Side-chain replacements in a nanobody against a translation initiation factor

The target was a translation initiation factor from Bacteroidota, or possibly one domain of it.

Target sequence: MAKKKKNKIGVMYSTNSNFEYEYESEPETLAIENQRLEVWIDRKNRGGKVATIIKGFVGKDSDLKDLGKALKSACGVGGSAKNGEIIIQGNVRDKVIELLQKKGYKCKRVGA

Starting nanobody, numbered sequentially along the chain: DVQLVESGGGLVQPGGSLRLSCVASGFDFDWYRMGWVRQAPGKGLEWVSYISYDGTTKYADSVEGRFAISRDNAKNTLYLQMNRLKPEDTAVYYCAKEYPYTKSGKYIADLIAGQGTQVTVSS

Structure prediction before any mutation:
């Protein structure tokens, strides 16, 4: 069967002004200095617990998981890395930002 | 609150030119990739172009060589110069704040778009 070309057209526009759009090209992992990482604190639906979330990684899943493993190890807590996000248990945003900056990433504190 | 206000659309003959503008507010403009998407009558949304925070530009094949995207970070303004317009370019054009990432091996962006500006290319 012929493989369908990925279509950059046809993602339905959401009335909420937010939607996902898929680009035609497959990405390579961006160089560290070209990443724009956002570091969030997530408190919702966690029974009073918090997580630190790293968003905005552009690259291969394996490279995302490598970064996630390094952050989990340095913070000494659990977490996951998938779908462009790294989740680190706990309120460790300041430590995560410091670690990312030491690695050369540009990152932005988002939220409180 | 993120606000994106497009302008510069209109009616133009084939072969003509238009320059679209988008004034942005409510976010750190130079942190994000900015882009244009369009929706022709009865069609889904089509990506047109983006310009990254470092000035790198990319275009859909259908517009490459005819359209030029640019940004002025000091004015929080995004532009699209459209030359040699064709009837197929008729659409509502939306300015978009883009935050790209990789999901399941796919290159995706979360987009926030404005209200749009109508471009009509007709004799």

All structures and binding outcomes described here were predicted by computation, and none was measured.

The first candidate changed Tyr101 to Leu and Tyr107 to Ile in the nanobody's third binding loop, CDR3. Predicted affinity was far lower than for the starting design, which remained the current lead. Tyr101 had rested on target Gly56, while Tyr107 had paired its backbone with target Tyr23 and lain against Tyr23, Pro27 and Val58. The candidate could not be placed reliably, suggesting that at least one aromatic ring mattered.

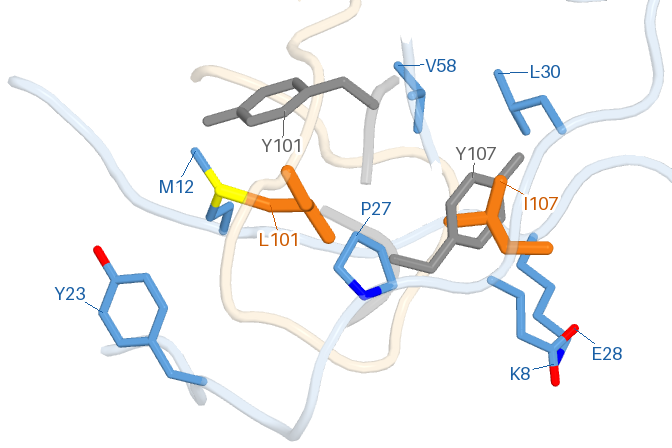
Tyr101 to Leu and Tyr107 to Ile, with old side chains gray, new ones orange, and target residues, including Tyr23, Pro27 and Val58, blue. These views use one predicted model apiece and draw its polar contacts as dashes; the text goes by what most predictions agree on, which may be fewer bonds.

Replacing Thr102 with Arg and Asp110 with Gln, also in CDR3, gave a large predicted loss. Thr102 had nestled against target Pro27 and Gly59 and hydrogen-bonded to the backbone of Phe57, Gly59 and Gly84. No convincing complex emerged. Arginine may have been too bulky there, outweighing any relief of the repulsion between Asp110 and target Glu20.

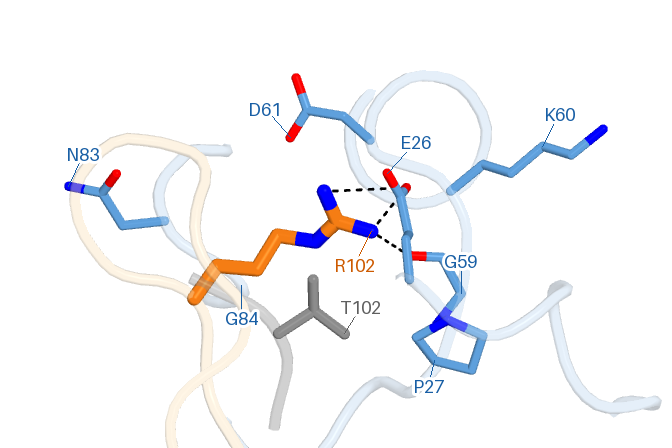
Thr102 to Arg, near target Pro27, Gly59 and Gly84.

The next candidate, Lys106 to Arg with Tyr107 to Met, was expected to reduce affinity sharply. Lys106 had touched target Glu22, and arginine kept its charge, whereas methionine removed the ring beside target Tyr23 and Val58. The binding mode became uncertain, with the missing ring the likelier cause.

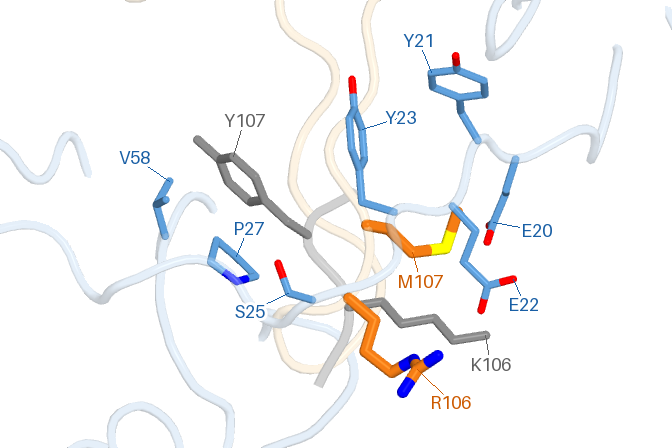
Lys106 to Arg and Tyr107 to Met, near target Glu22, Tyr23 and Val58.

With Asp28 to Glu in CDR1 and Gly105 to Asp in CDR3, predicted affinity was much lower. Asp28 had formed a salt bridge with target Lys108, and Gly105 had grazed target Glu26, Pro27 and Asp61. New contacts could not be assigned, but a carboxylate at 105 may have been repelled by those acidic neighbours.

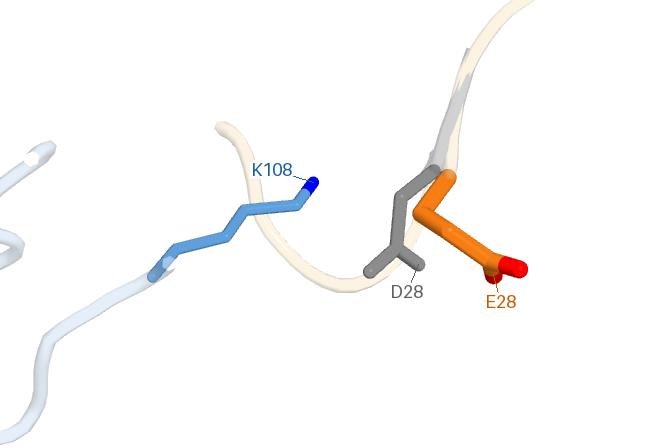
Asp28 to Glu, overlaid on the earlier pose beside target Lys108.

Changing Ser104 to Gly and Lys106 to Arg produced a predicted gain. Position 104 gave up a hydrogen bond to target Asn83, while Arg106 kept the contact with target Glu22 and added a salt bridge to it. That charge pair plausibly helped, although glycine's flexibility may also have contributed. Both replacements passed into the current lead.

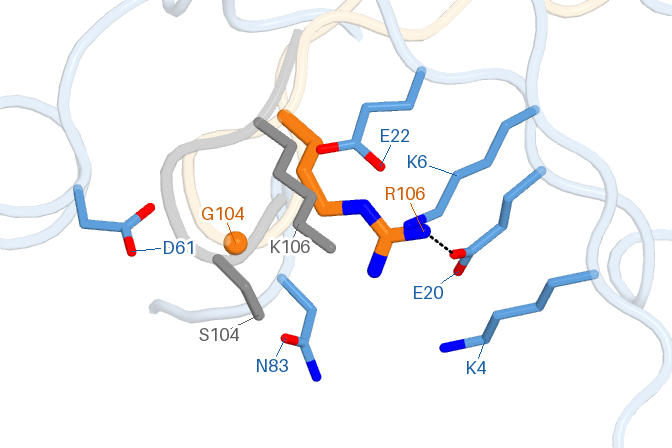
Ser104 to Gly and Lys106 to Arg, near target Glu22, Asp61 and Asn83.

In CDR1, Asp28 to Gly with Tyr32 to Ile was expected to reduce affinity. The salt bridge from Asp28 to target Lys108 and the hydrogen bond from Tyr32 to target Glu38 both disappeared. The nanobody shifted, and its Tyr99 lost hydrogen bonds to the target backbone. New contacts, including a salt bridge from Lys97 to target Glu38, apparently did not compensate.

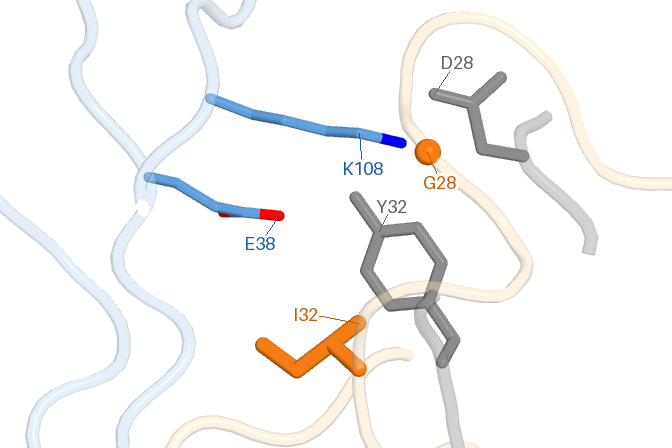
Asp28 to Gly and Tyr32 to Ile, near target Glu38 and Lys108.

A candidate combining Thr102 to Arg with Arg106 to Lys showed a large predicted loss. It replaced both the threonine bonded to target Phe57 and Gly59 and the arginine paired with target Glu22, and found no dependable placement. Since the starting design had tolerated Lys106, crowding at 102 seemed the better explanation.

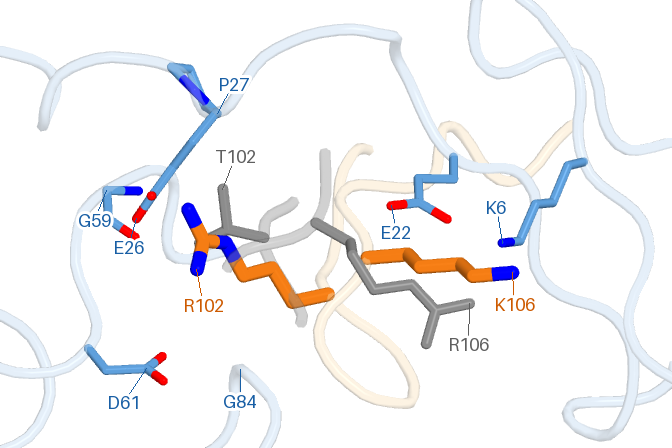
Thr102 to Arg and Arg106 to Lys, overlaid on the earlier pose near target Glu22, Pro27 and Gly59.

Tyr99 to Arg and Leu111 to Ile, toward opposite ends of CDR3, were together expected to enhance affinity. Arg99 lost tyrosine's hydrogen bonds to the target backbone but still lay against target Glu38, Lys55 and Gly56. Its new salt bridge with Glu38 may have outweighed the nearby positive charge of Lys55. Neither residue at 111 made a persistent contact. This candidate became the current lead.

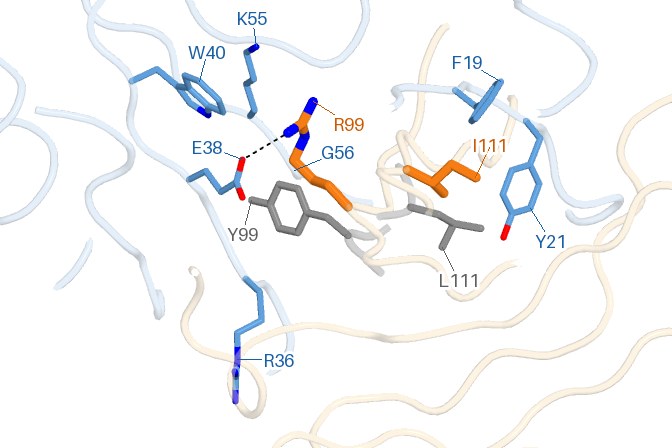
Tyr99 to Arg and Leu111 to Ile, near target Phe19, Glu38 and Lys55.

After Thr102 to Gln and Ile111 to Tyr, predicted affinity fell steeply. Thr102 had fitted against target Pro27 and Val58 and bonded to Phe57 and Gly59, whereas Ile111 had no stable partner. The complex was poorly defined, again consistent with limited room at 102, though the bulky tyrosine could also have interfered.

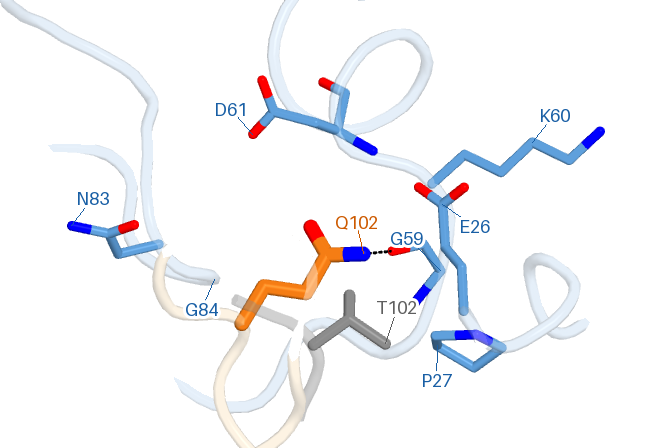
Thr102 to Gln, near target Pro27, Gly59 and Gly84.

Arg99 to Phe with Ile108 to Phe gave higher predicted affinity. Phe99 covered target Glu38, Lys55 and Gly56 without arginine's salt bridge or its charge conflict. Phe108 reached target Glu20 and Glu22, where isoleucine had made no lasting contact. The nanobody also moved, bringing Pro100 onto target Val58, and Tyr101 and Lys103 to target Glu20. Flat rings can lie along the methylene groups of charged side chains, which may explain the result. The current lead took on both replacements.

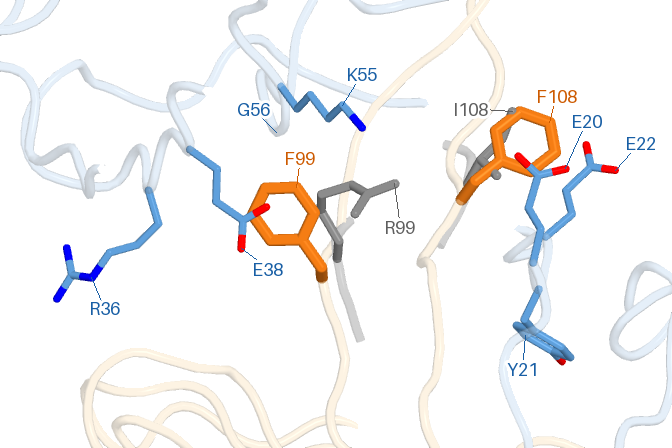
Arg99 to Phe and Ile108 to Phe, near target Glu20, Glu22, Glu38 and Lys55.

Gly104 to Ser and Phe108 to Tyr led to a predicted loss. Position 104 only brushed target Asp61 in either form, but Tyr108 settled on target Tyr21 instead of Glu20 and Glu22. In the altered pose, nanobody Trp47, Tyr50 and Glu98 lost contacts with target Tyr23. The added hydroxyl at 108 may have prompted this rearrangement.

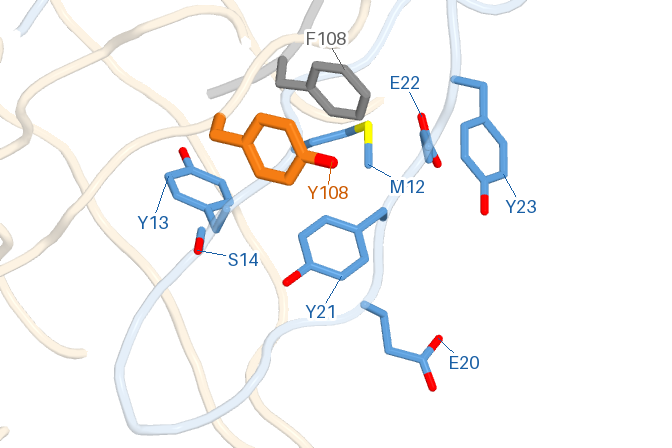
Phe108 to Tyr, near target Glu20, Tyr21 and Glu22.

Pairing Asp28 to Gly with Phe99 to Tyr was expected to reduce affinity greatly. Tyr99 kept the ring contacts and added hydrogen bonds to the backbone of target Lys55 and Gly56, but glycine abolished the salt bridge to target Lys108. The nanobody shifted, breaking the bond from Tyr53 to target Asn34 and lifting Tyr101 off target Glu20 and Gly56. These losses probably outweighed the new bonds.

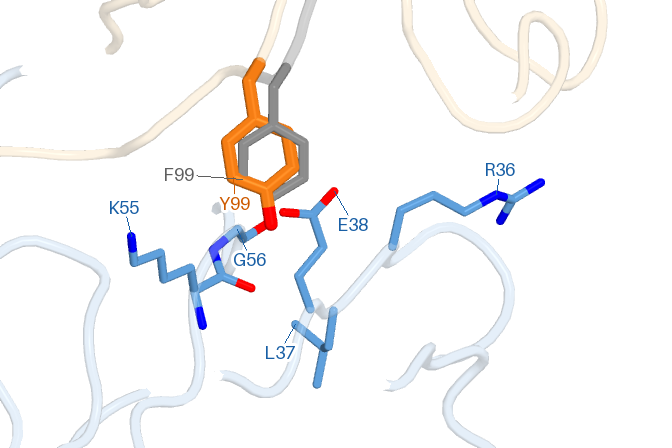
Phe99 to Tyr, near target Glu38, Lys55 and Gly56.

For Glu98 to Lys with Phe108 to Arg, both in CDR3, predicted affinity was far lower. The hydrogen bond from position 98 moved from target Tyr23 to Tyr21. Although arginine might seem suited to target Glu20 and Glu22, Arg108 left them and only skimmed Asn18. The repositioned nanobody also lost the salt bridge from Lys103 to target Glu20.

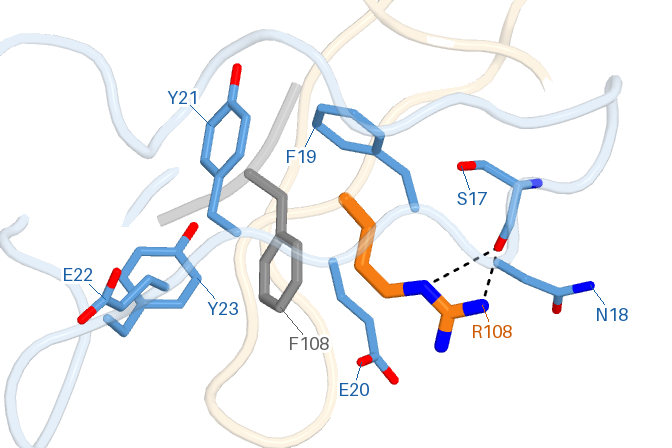
Phe108 to Arg, near target Asn18, Glu20 and Glu22.

Phe99 to Tyr and Ile111 to Leu restored two starting residues and lowered predicted affinity. Leu111 matched the contacts that isoleucine now made with target Phe19 and Tyr21. Tyr99 retained the packing and added hydrogen bonds to the backbone of target Arg36, Glu38 and Lys55. The contacts did not explain this loss.

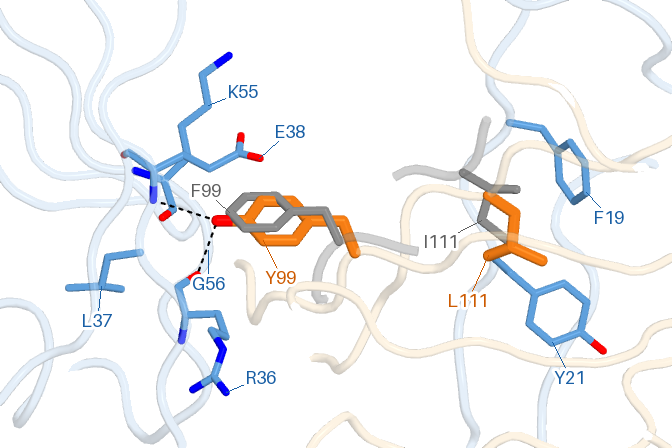
Phe99 to Tyr and Ile111 to Leu, near target Phe19, Tyr21, Glu38 and Lys55.

Tyr101 to Ile with Tyr107 to Arg brought a large predicted loss. Ile101 gave up tyrosine's contacts with target Glu20 and Gly56. Arg107 gained a salt bridge to target Asp61 and a hydrogen bond to Gly59, but lost the Val58 contact and the backbone pairing with Tyr23. Nanobody Trp47, Tyr50 and Glu98 also parted from Tyr23, suggesting that one or both rings had helped orient the wider interface.

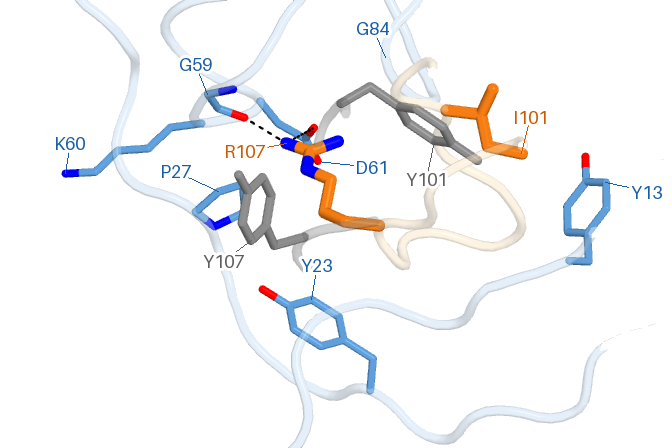
Tyr101 to Ile and Tyr107 to Arg, near target Tyr23, Gly59 and Asp61.

Another candidate carried Tyr32 to Arg and Pro100 to Leu, and its predicted affinity was much lower. Tyr32 had bonded to target Glu38 and leaned on Lys108, while Pro100 had touched target Val58. No reliable arrangement was found. Arginine may have been repelled by that lysine, or losing proline may have loosened CDR3.

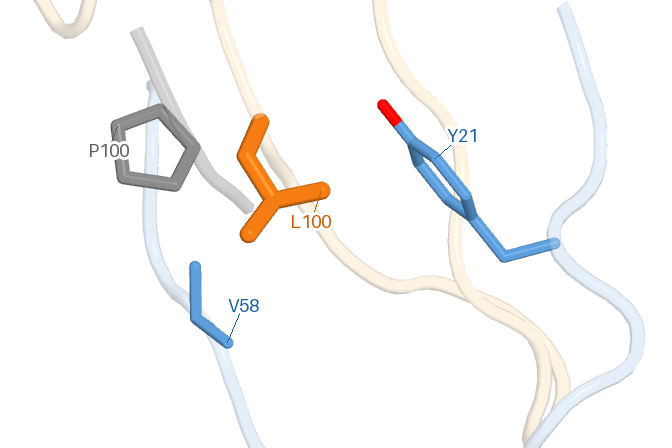
Pro100 to Leu, near target Tyr21 and Val58.

Near the end of CDR3, Ile111 to Phe and Ile112 to Leu were expected to reduce affinity substantially. Phe111 still touched target Phe19 but lost the backbone hydrogen bond to it and the packing on Tyr21. Position 112 had little contact before or after. Framework residue Trp47 lost its hold on target Tyr21 and Tyr23, perhaps because the larger ring displaced that strand.

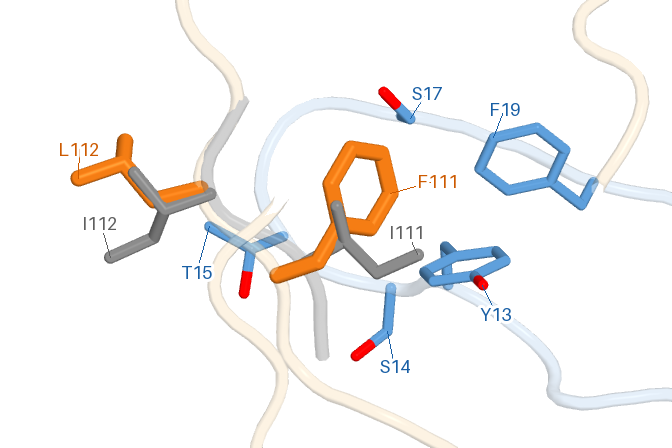
Ile111 to Phe and Ile112 to Leu, with the old nanobody overlaid on the new pose near target Ser17 and Phe19.

When Tyr32 to Asn was joined by Tyr53 to Glu in CDR2, predicted affinity dropped sharply. Tyr32 had engaged target Glu38 and Lys108, and Tyr53 had lain against target Asn34 and Arg36, bonding to the Asn34 backbone. The candidate had no clear binding mode, possibly because the shorter polar side chains could not cover these surfaces.

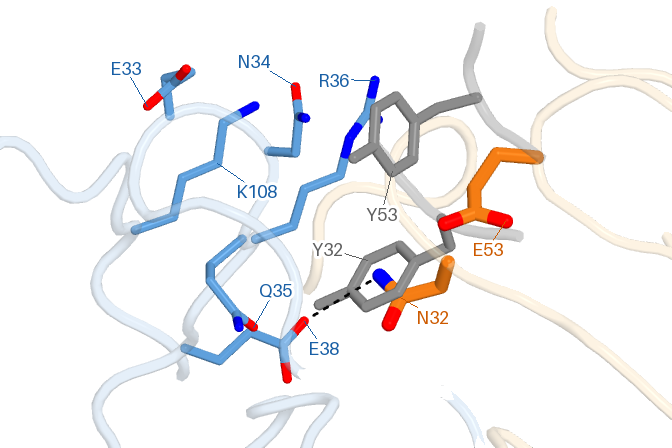
Tyr32 to Asn and Tyr53 to Glu, near target Asn34, Arg36, Glu38 and Lys108.

Lys103 to Ser with Ile112 to Asn resulted in a large predicted loss. Lys103 had formed a salt bridge with target Glu20 and touched Asn83, while Ile112 had scarcely reached target Ser17 and Asn18. The complex could not be modelled with confidence. Losing the charge pair was one plausible cause, and unsettling the loop's base with a polar residue was another.

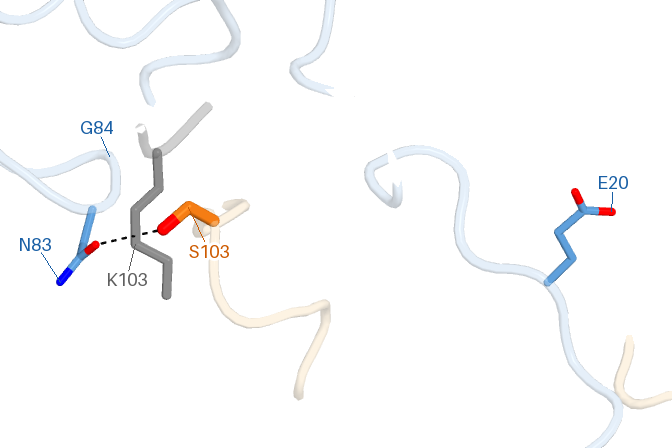
Lys103 to Ser, near target Glu20, Asn83 and Gly84.

The best design was therefore the lead carrying Tyr99 to Phe, Ser104 to Gly, Lys106 to Arg, Ile108 to Phe and Leu111 to Ile. Its predicted affinity was far higher than that of the starting nanobody, and its interface was modelled with moderate confidence.

Final sequence: DVQLVESGGGLVQPGGSLRLSCVASGFDFDWYRMGWVRQAPGKGLEWVSYISYDGTTKYADSVEGRFAISRDNAKNTLYLQMNRLKPEDTAVYYCAKEFPYTKGGRYFADIIAGQGTQVTVSS

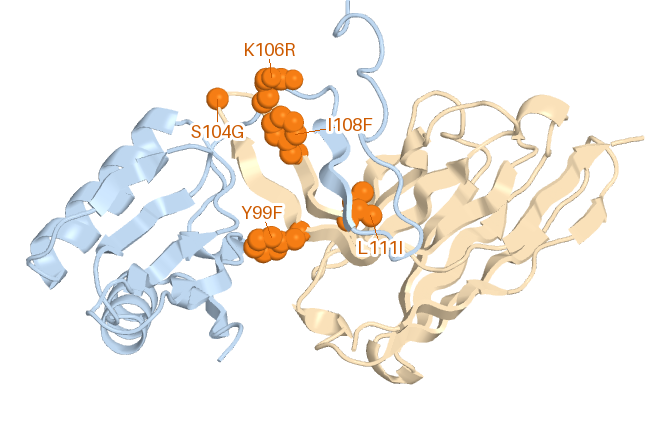
The final complex, with the target pale blue, the nanobody pale orange, and side chains that differ from the start as orange spheres.

Overall, the predictions favored a binder whose CDR3 paired its backbone, at 107, 109 and 111, with the target strand from Phe19 to Tyr23, while Leu45, Trp47 and Tyr50 covered that strand's aromatic rings. Target Glu20 and Glu22 were best met by positive side chains at 103 and 106, tyrosine at 101 and phenylalanine at 108. The preferred nanobody also had phenylalanine at 99, a compact threonine at 102, tyrosine at 107 and isoleucine at 111. Its Asp28, Trp31, Tyr32 and Tyr53 held a second patch around target Arg36, Glu38 and Lys108.

The predictions disfavored long side chains at 102, removal of the interface tyrosines, loss of the charge at 28 or 103, and aromatic rings at 111. Extra hydrogen bonds or salt bridges did not reliably help, especially when existing packing was disturbed. Because every candidate carried paired replacements, these preferences for individual positions remained inferences.